An arginine on a helix of the target, a DUF3562 domain-containing protein from Burkholderia, offers a binder both its long side chain and its backbone. The site also includes aspartates, hydrophobic residues and a short loop. All structures and binding changes here are computed predictions, not observations.

Target sequence: MHQDTLFDSLLAAARRRSITEGEVMHMLDDEIARLADGARIHDYLRVIAIRRVRERIVSHARAADEAHARRPGAR

Starting nanobody: QVQLQESGGGLVQAGGSLRLSCVASGRLSRYNYMVWFRQAPGKERKFVAAIYLEKTNYAESVKGRFTISRDNAKNTVHLQMNSLKPEDTAVYYCHSSRIALGEDYWGKGTQVTVSS

Residues are numbered sequentially along each chain, not by an antibody scheme. Every mutation is made in the nanobody's template, the best design so far.

## Step 1: Position 33

Problem: Categorise Y33N: predicted to enhance affinity, reduce it, or leave it unchanged?

Solution: Predicted to reduce it sharply. Tyr33 in CDR1 hydrogen-bonds to the backbone of target Ala39 and rests against Ile41. Asparagine is shorter and may cover this loop less well, but the variant has no reliable placement to inspect. The template stays.

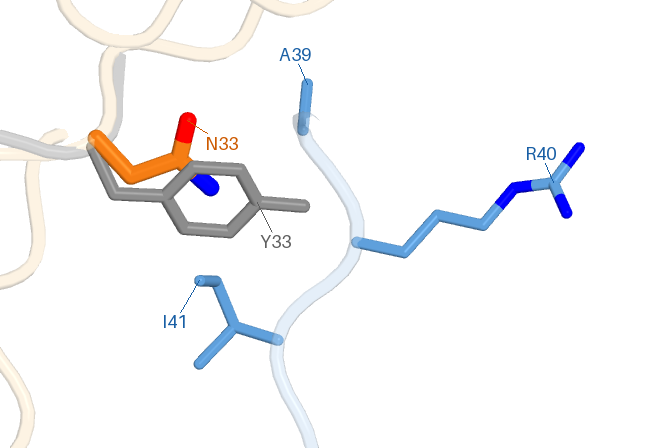
Y33N overlaid on the template's pose near target Ala39, Arg40 and Ile41, with the old side chain gray, the new orange and the target blue. Each close-up shows one of several predicted models, with close polar atoms joined by dashes; the discussion ignores those that don't recur across predictions.

## Step 2: Two positive charges

Problem: Should I expect Y31R+A100K to boost binding?

Solution: No, expect a decline. In the template, Tyr31 in CDR1 touches target Asp29 and hydrogen-bonds to Asp30. Ala100 in CDR3 meets target Leu28 and makes a backbone hydrogen bond to Arg46. Lysine may be too long and positive there, though the uncertain pose leaves either mutation suspect. Neither is kept.

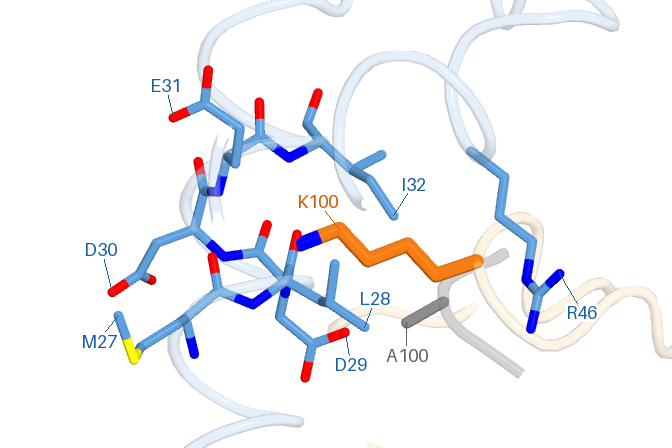
A100K overlaid on the template's pose near target Leu28, Asp29 and Arg46.

## Step 3: Positions 31 and 55

Problem: Does Y31H+K55Y improve or worsen predicted binding?

Solution: It worsens it greatly. Histidine may fall short of target Asp30, while tyrosine puts a rigid ring where CDR2's flexible Lys55 lies against target Gly38. No dependable pose tests either idea, and both are dropped.

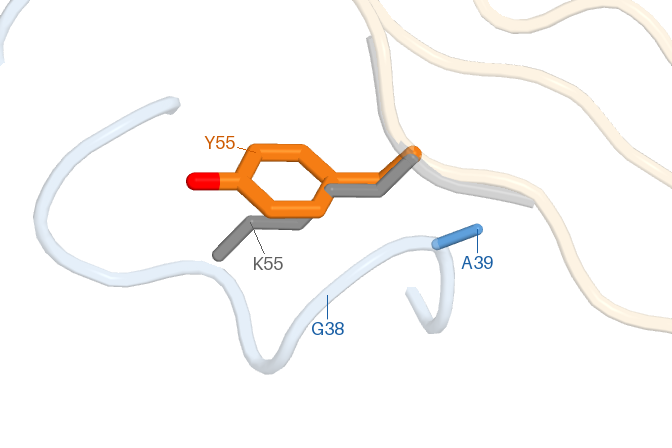
K55Y overlaid on the template's pose beside target Gly38 and Ala39.

## Step 4: Position 101

Problem: Is L101W predicted to be affinity-enhancing, affinity-reducing or neutral?

Solution: Affinity-enhancing, in the model. Leu101 in CDR3 leans on target Met25, and tryptophan keeps that partner. Its broad ring probably covers more of the methionine, whose sulfur-containing side chain suits aromatic neighbours. Trp101 joins the template.

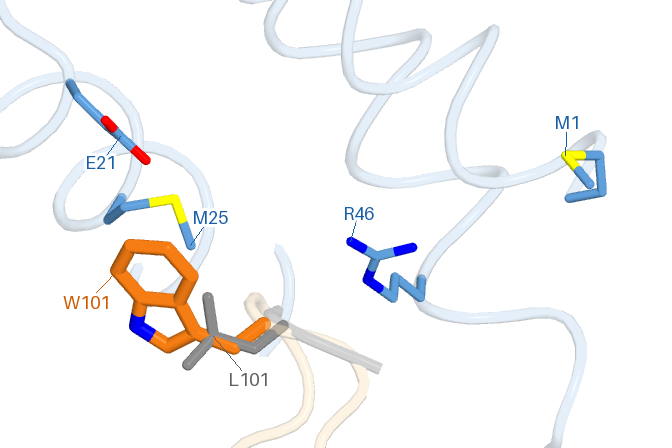
L101W with target Met25 and Arg46.

## Step 5: Neighbours in CDR2

Problem: Should I expect tighter binding from T56I+N57S?

Solution: No, a decline is predicted. Position 56 only grazes target Ala39, and position 57 contacts Ala39 and Arg40, both before and after. These contacts do not explain the loss. The template stays.

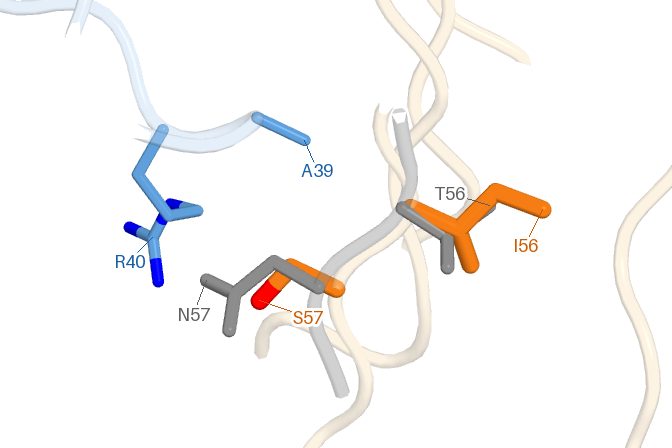
T56I+N57S beside target Ala39 and Arg40.

## Step 6: Leucine and isoleucine

Problem: Can you tell me whether L53E+I99T helps or hurts modelled binding?

Solution: It hurts badly. Leu53 in CDR2 covers target Ala33. Ile99 in CDR3 nestles among target Ile32, Ile41 and Arg46, and hydrogen-bonds to that arginine through its backbone. Both replacements are more polar and plausibly give up hydrophobic burial. The pair finds no convincing pose and is discarded.

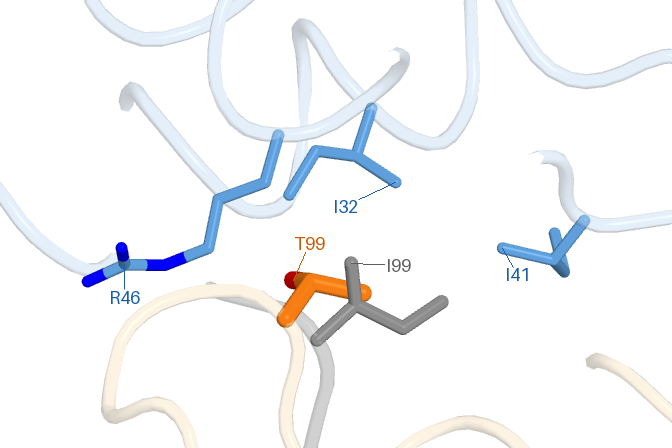
I99T overlaid on the template's pose among target Ile32, Ile41 and Arg46.

## Step 7: Positions 50 and 98

Problem: Categorise the predicted effect of A50P+R98F on affinity.

Solution: Strongly reducing, with no trustworthy pose. Phenylalanine cannot reproduce the salt bridge from CDR3's Arg98 to target Asp29. Ala50 only brushes target Ala39, but proline could distort the start of CDR2. Either might be responsible, and the template stays.

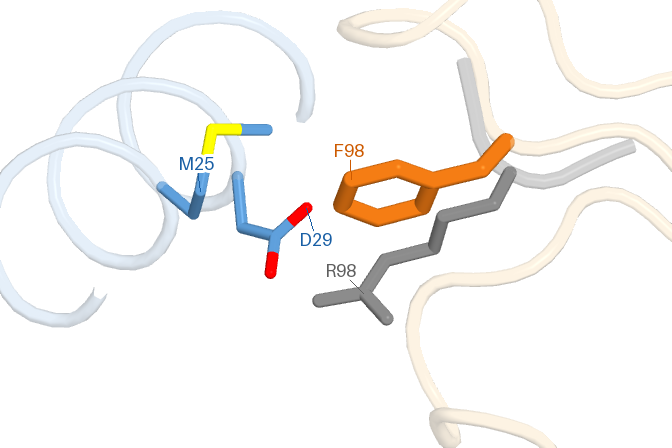
R98F overlaid on the template's pose near target Met25 and Asp29.

## Step 8: Two sites in CDR3

Problem: Should I expect A100E+G102P to boost binding?

Solution: No, expect a steep decline. Glutamate brings charge to the nanobody's contact with target Leu28. Proline replaces flexible Gly102, at the fringe of target Arg46, and may bend the backbone that holds this arginine. The placement is too uncertain to tell, and neither is retained.

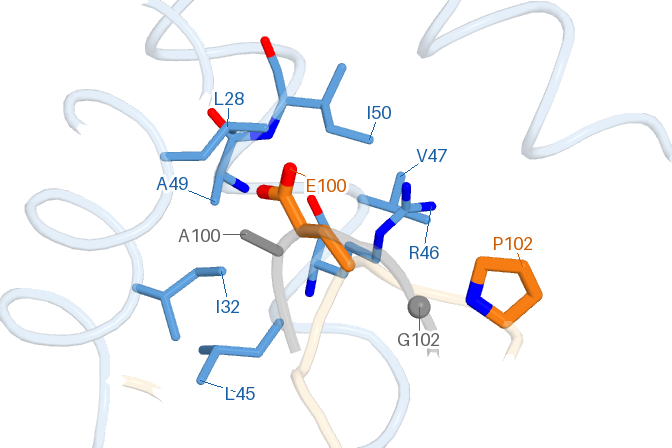
A100E+G102P overlaid on the template's pose near target Leu28, Ile32 and Arg46.

## Step 9: Two tyrosines

Problem: Does Y33P+Y52E improve or worsen computed binding?

Solution: It worsens it severely. Tyr52 in CDR2 spans target Ala33, Ala36, Ala39 and Ile41, a nonpolar patch unlikely to welcome glutamate. Proline also lacks Tyr33's hydroxyl for bonding to the target loop. No credible pose emerges, and the template stays.

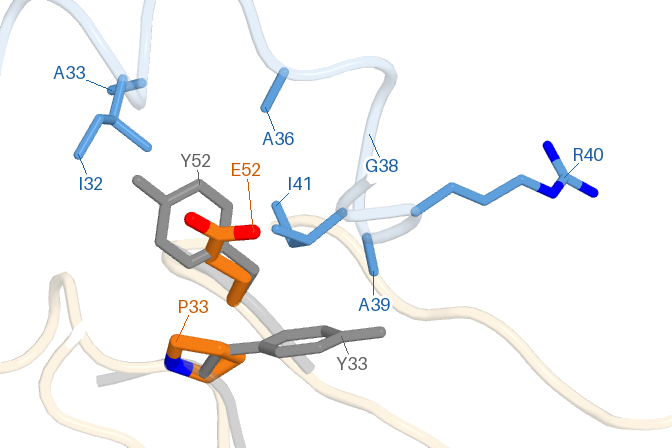
Y33P+Y52E overlaid on the template's pose near target Ala33, Ala36, Ala39 and Ile41.

## Step 10: Position 33 again

Problem: With Trp101 present, how would you categorise Y33N's predicted effect?

Solution: Affinity-neutral. Asn33 keeps tyrosine's hydrogen bond to the target Ala39 backbone and its contact with Ile41. Elsewhere, the nanobody's framework Phe47 meets target Arg40, Ala50 meets Ala39, and Asn57 bonds to the Ala39 backbone, perhaps offsetting the lost ring. The contrast with step 1 suggests that background matters. The template stays.

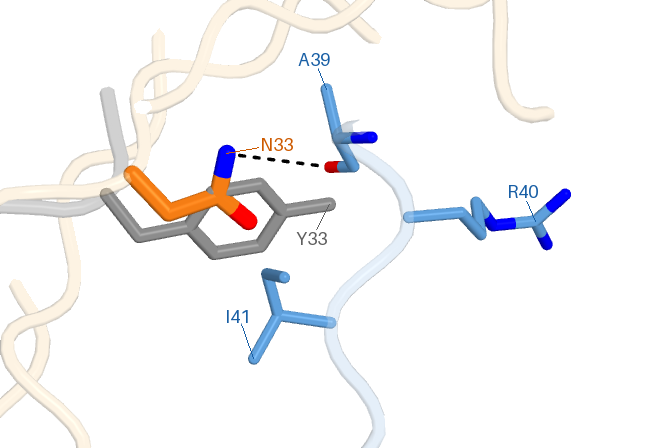
Y33N beside target Ala39, Arg40 and Ile41.

## Step 11: Histidine and valine

Problem: Should I expect a gain from Y52H+A100V?

Solution: No, expect a large loss. Histidine is smaller and more polar than Tyr52 over the target's alanine patch, and branched valine may crowd target Leu28. Without a settled pose these remain guesses. Both are dropped.

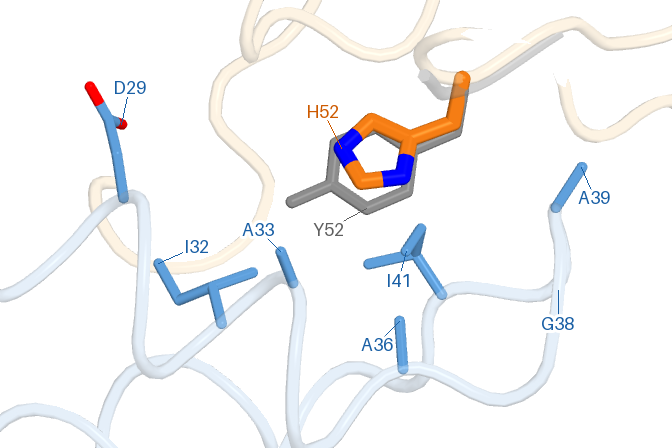
Y52H overlaid on the template's pose near target Ala33, Ala36, Ala39 and Ile41.

## Step 12: Serine and arginine

Problem: Can you tell me which way Y52S+A100R moves predicted binding?

Solution: Far downward, with no reliable placement. Serine removes the ring covering the target's alanines, while arginine adds bulk and positive charge where the nanobody holds target Arg46. Either could do the damage. The template stays.

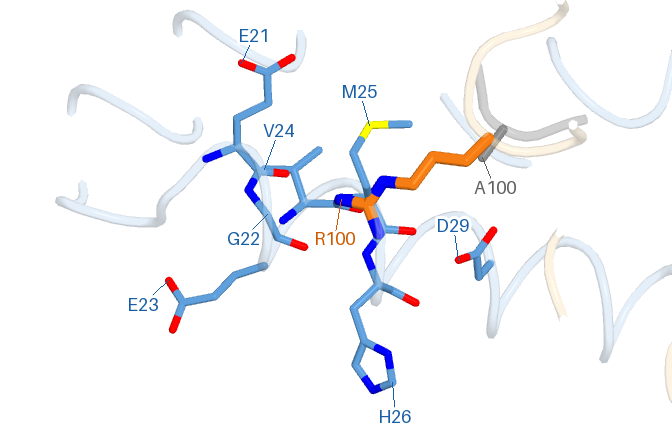
A100R overlaid on the template's pose near target Met25, His26 and Asp29.

## Step 13: Positions 33 and 102

Problem: Categorise Y33F+G102K by its predicted effect on affinity.

Solution: Affinity-enhancing. Phe33 gives up the hydrogen bond but lies against target Ala39 and Ile41, while the nanobody's Tyr52 loses Ile41. Lys102 runs alongside target Arg46, which glycine hardly reached. Added contact may outweigh the repulsion between their charges, though neither mutation is tested alone. Both enter the template.

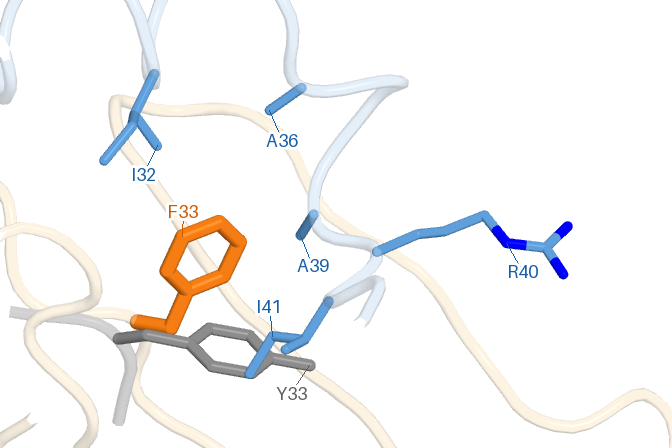
Y33F with target Ala39, Arg40 and Ile41.

## Step 14: Positions 57 and 100

Problem: Should I expect N57S+A100V to strengthen binding?

Solution: No, a marked decline is predicted. Serine shortens the side chain touching target Ala39 and Arg40, and valine enlarges the one against Leu28. The pose is doubtful, but valine's presence in step 11 too suggests that space there is tight. Neither is kept.

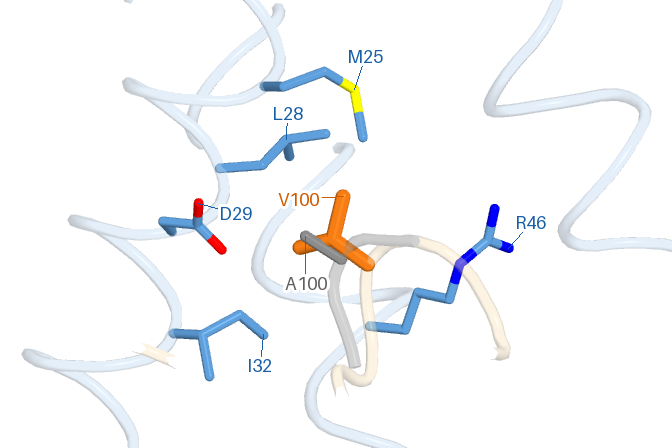
A100V with target Leu28, Asp29 and Arg46.

## Step 15: Positions 33 and 57

Problem: Does F33N+N57S improve or worsen modelled binding?

Solution: It improves it. Asn33 restores the hydrogen bond to the target Ala39 backbone and still touches Ile41. Ser57 bonds to that backbone too, though it stops resting on Arg40. The nanobody also gains contacts from Phe47 to target Arg40 and Tyr52 to Ile41, plus a bond from Lys55 to the Ala36 backbone. The two small polar residues may let the loop settle closer. Both are carried forward.

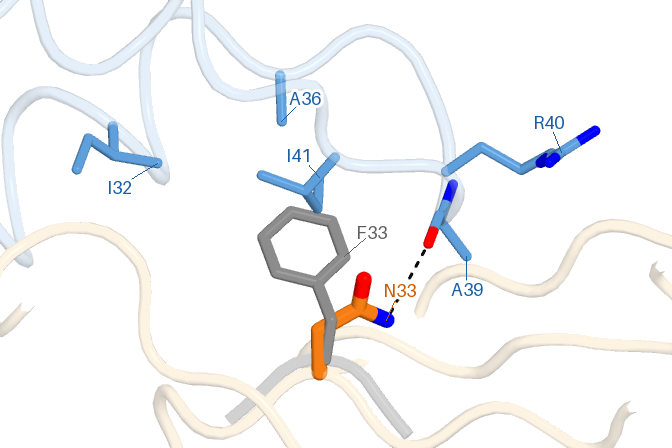
F33N with target Ala39, Arg40 and Ile41.

## Step 16: Two aromatic rings

Problem: Is I51F+L53Y predicted to enhance, reduce or preserve affinity?

Solution: To reduce it greatly. In CDR2, Phe51 loses isoleucine's faint touch on target Ala39, while Tyr53 still meets target Ala33. The nanobody's Asn33 loses its hydrogen bond, and Phe47 and Ala50 lose their contacts with the target loop, suggesting that the added bulk shifts the fit. The template stays.

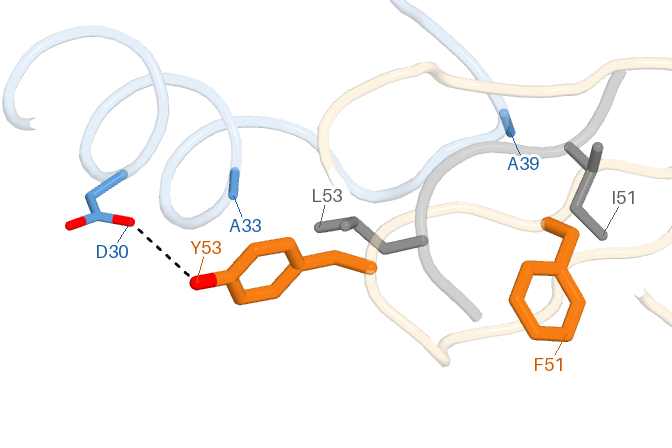
I51F+L53Y near target Asp30, Ala33 and Ala39.

## Step 17: Positions 52 and 100 again

Problem: Should I expect Y52H+A100V to boost binding on this template?

Solution: No, expect a steep drop. By now Tyr52 also hydrogen-bonds to the backbone of target Ala33, and Ala100 also touches target Asp29. The replacements may disturb these close fits, and again no firm pose emerges. Both are dropped.

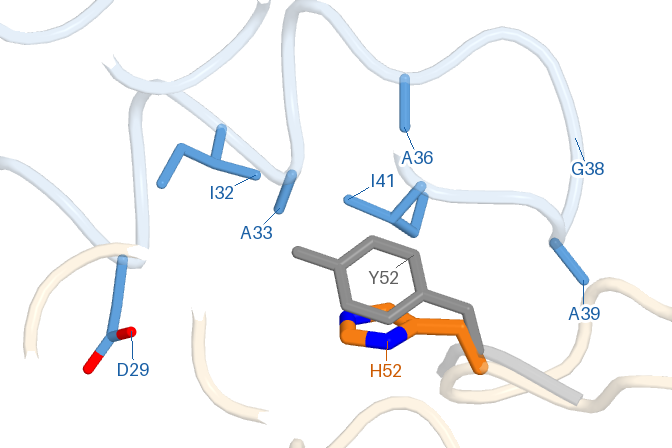
Y52H overlaid on the template's pose near target Ala33, Ala36, Ala39 and Ile41.

## Step 18: Positions 31 and 102

Problem: Can you tell me whether Y31R+K102Q improves or worsens predicted binding?

Solution: It improves it. Arg31 turns tyrosine's contacts with target Asp29 and Asp30 into salt bridges and also touches Ala33. Gln102 stays against target Arg46, exchanging like-charge repulsion for a hydrogen bond. Both plausibly help, and the result casts suspicion on A100K in step 2. Both are kept.

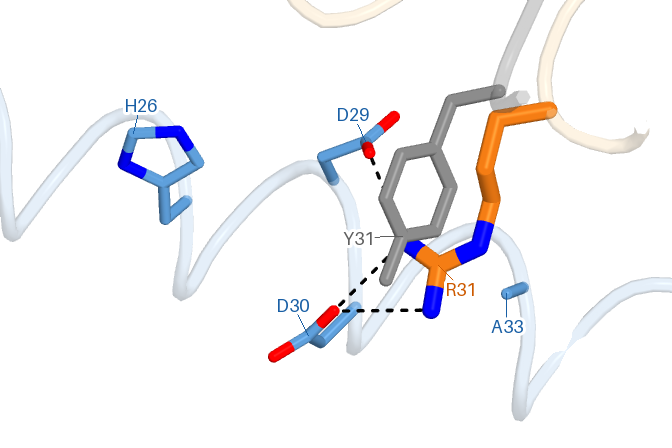
Y31R with target Asp29, Asp30 and Ala33.

## What this target wants

The best design carries Y31R+Y33N+N57S+L101W+G102Q. It is predicted to bind far better than the start, with a confidently modelled interface.

Final nanobody: QVQLQESGGGLVQAGGSLRLSCVASGRLSRRNNMVWFRQAPGKERKFVAAIYLEKTSYAESVKGRFTISRDNAKNTVHLQMNSLKPEDTAVYYCHSSRIAWQEDYWGKGTQVTVSS

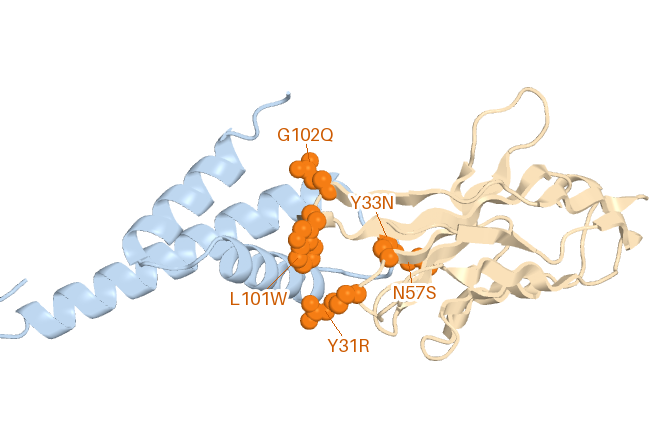
The final complex, with the target pale blue, the nanobody pale orange and side chains that differ from the start as orange spheres.

The predictions favor nanobody arginines at 31 and 98 facing the target's Asp29 and Asp30. In CDR3 they favor hydrophobic Ile99 among target Ile32, Ile41 and Arg46, small Ala100 against Leu28, and broad Trp101 on Met25, the only gain traced to a single mutation. The backbone at 99 and 100 and neutral, polar Gln102 hold target Arg46.

They also favor Tyr52 and Leu53 over the target's nonpolar patch around Ala33, with small polar Asn33 and Ser57 together bonding to the backbone of the target loop.

The predictions discourage enlarging position 100, replacing Tyr52, making 53 and 99 polar, removing Arg98's charge, adding rings at 51 and 53, and introducing prolines. These warnings all come from paired mutations, so individual blame remains uncertain.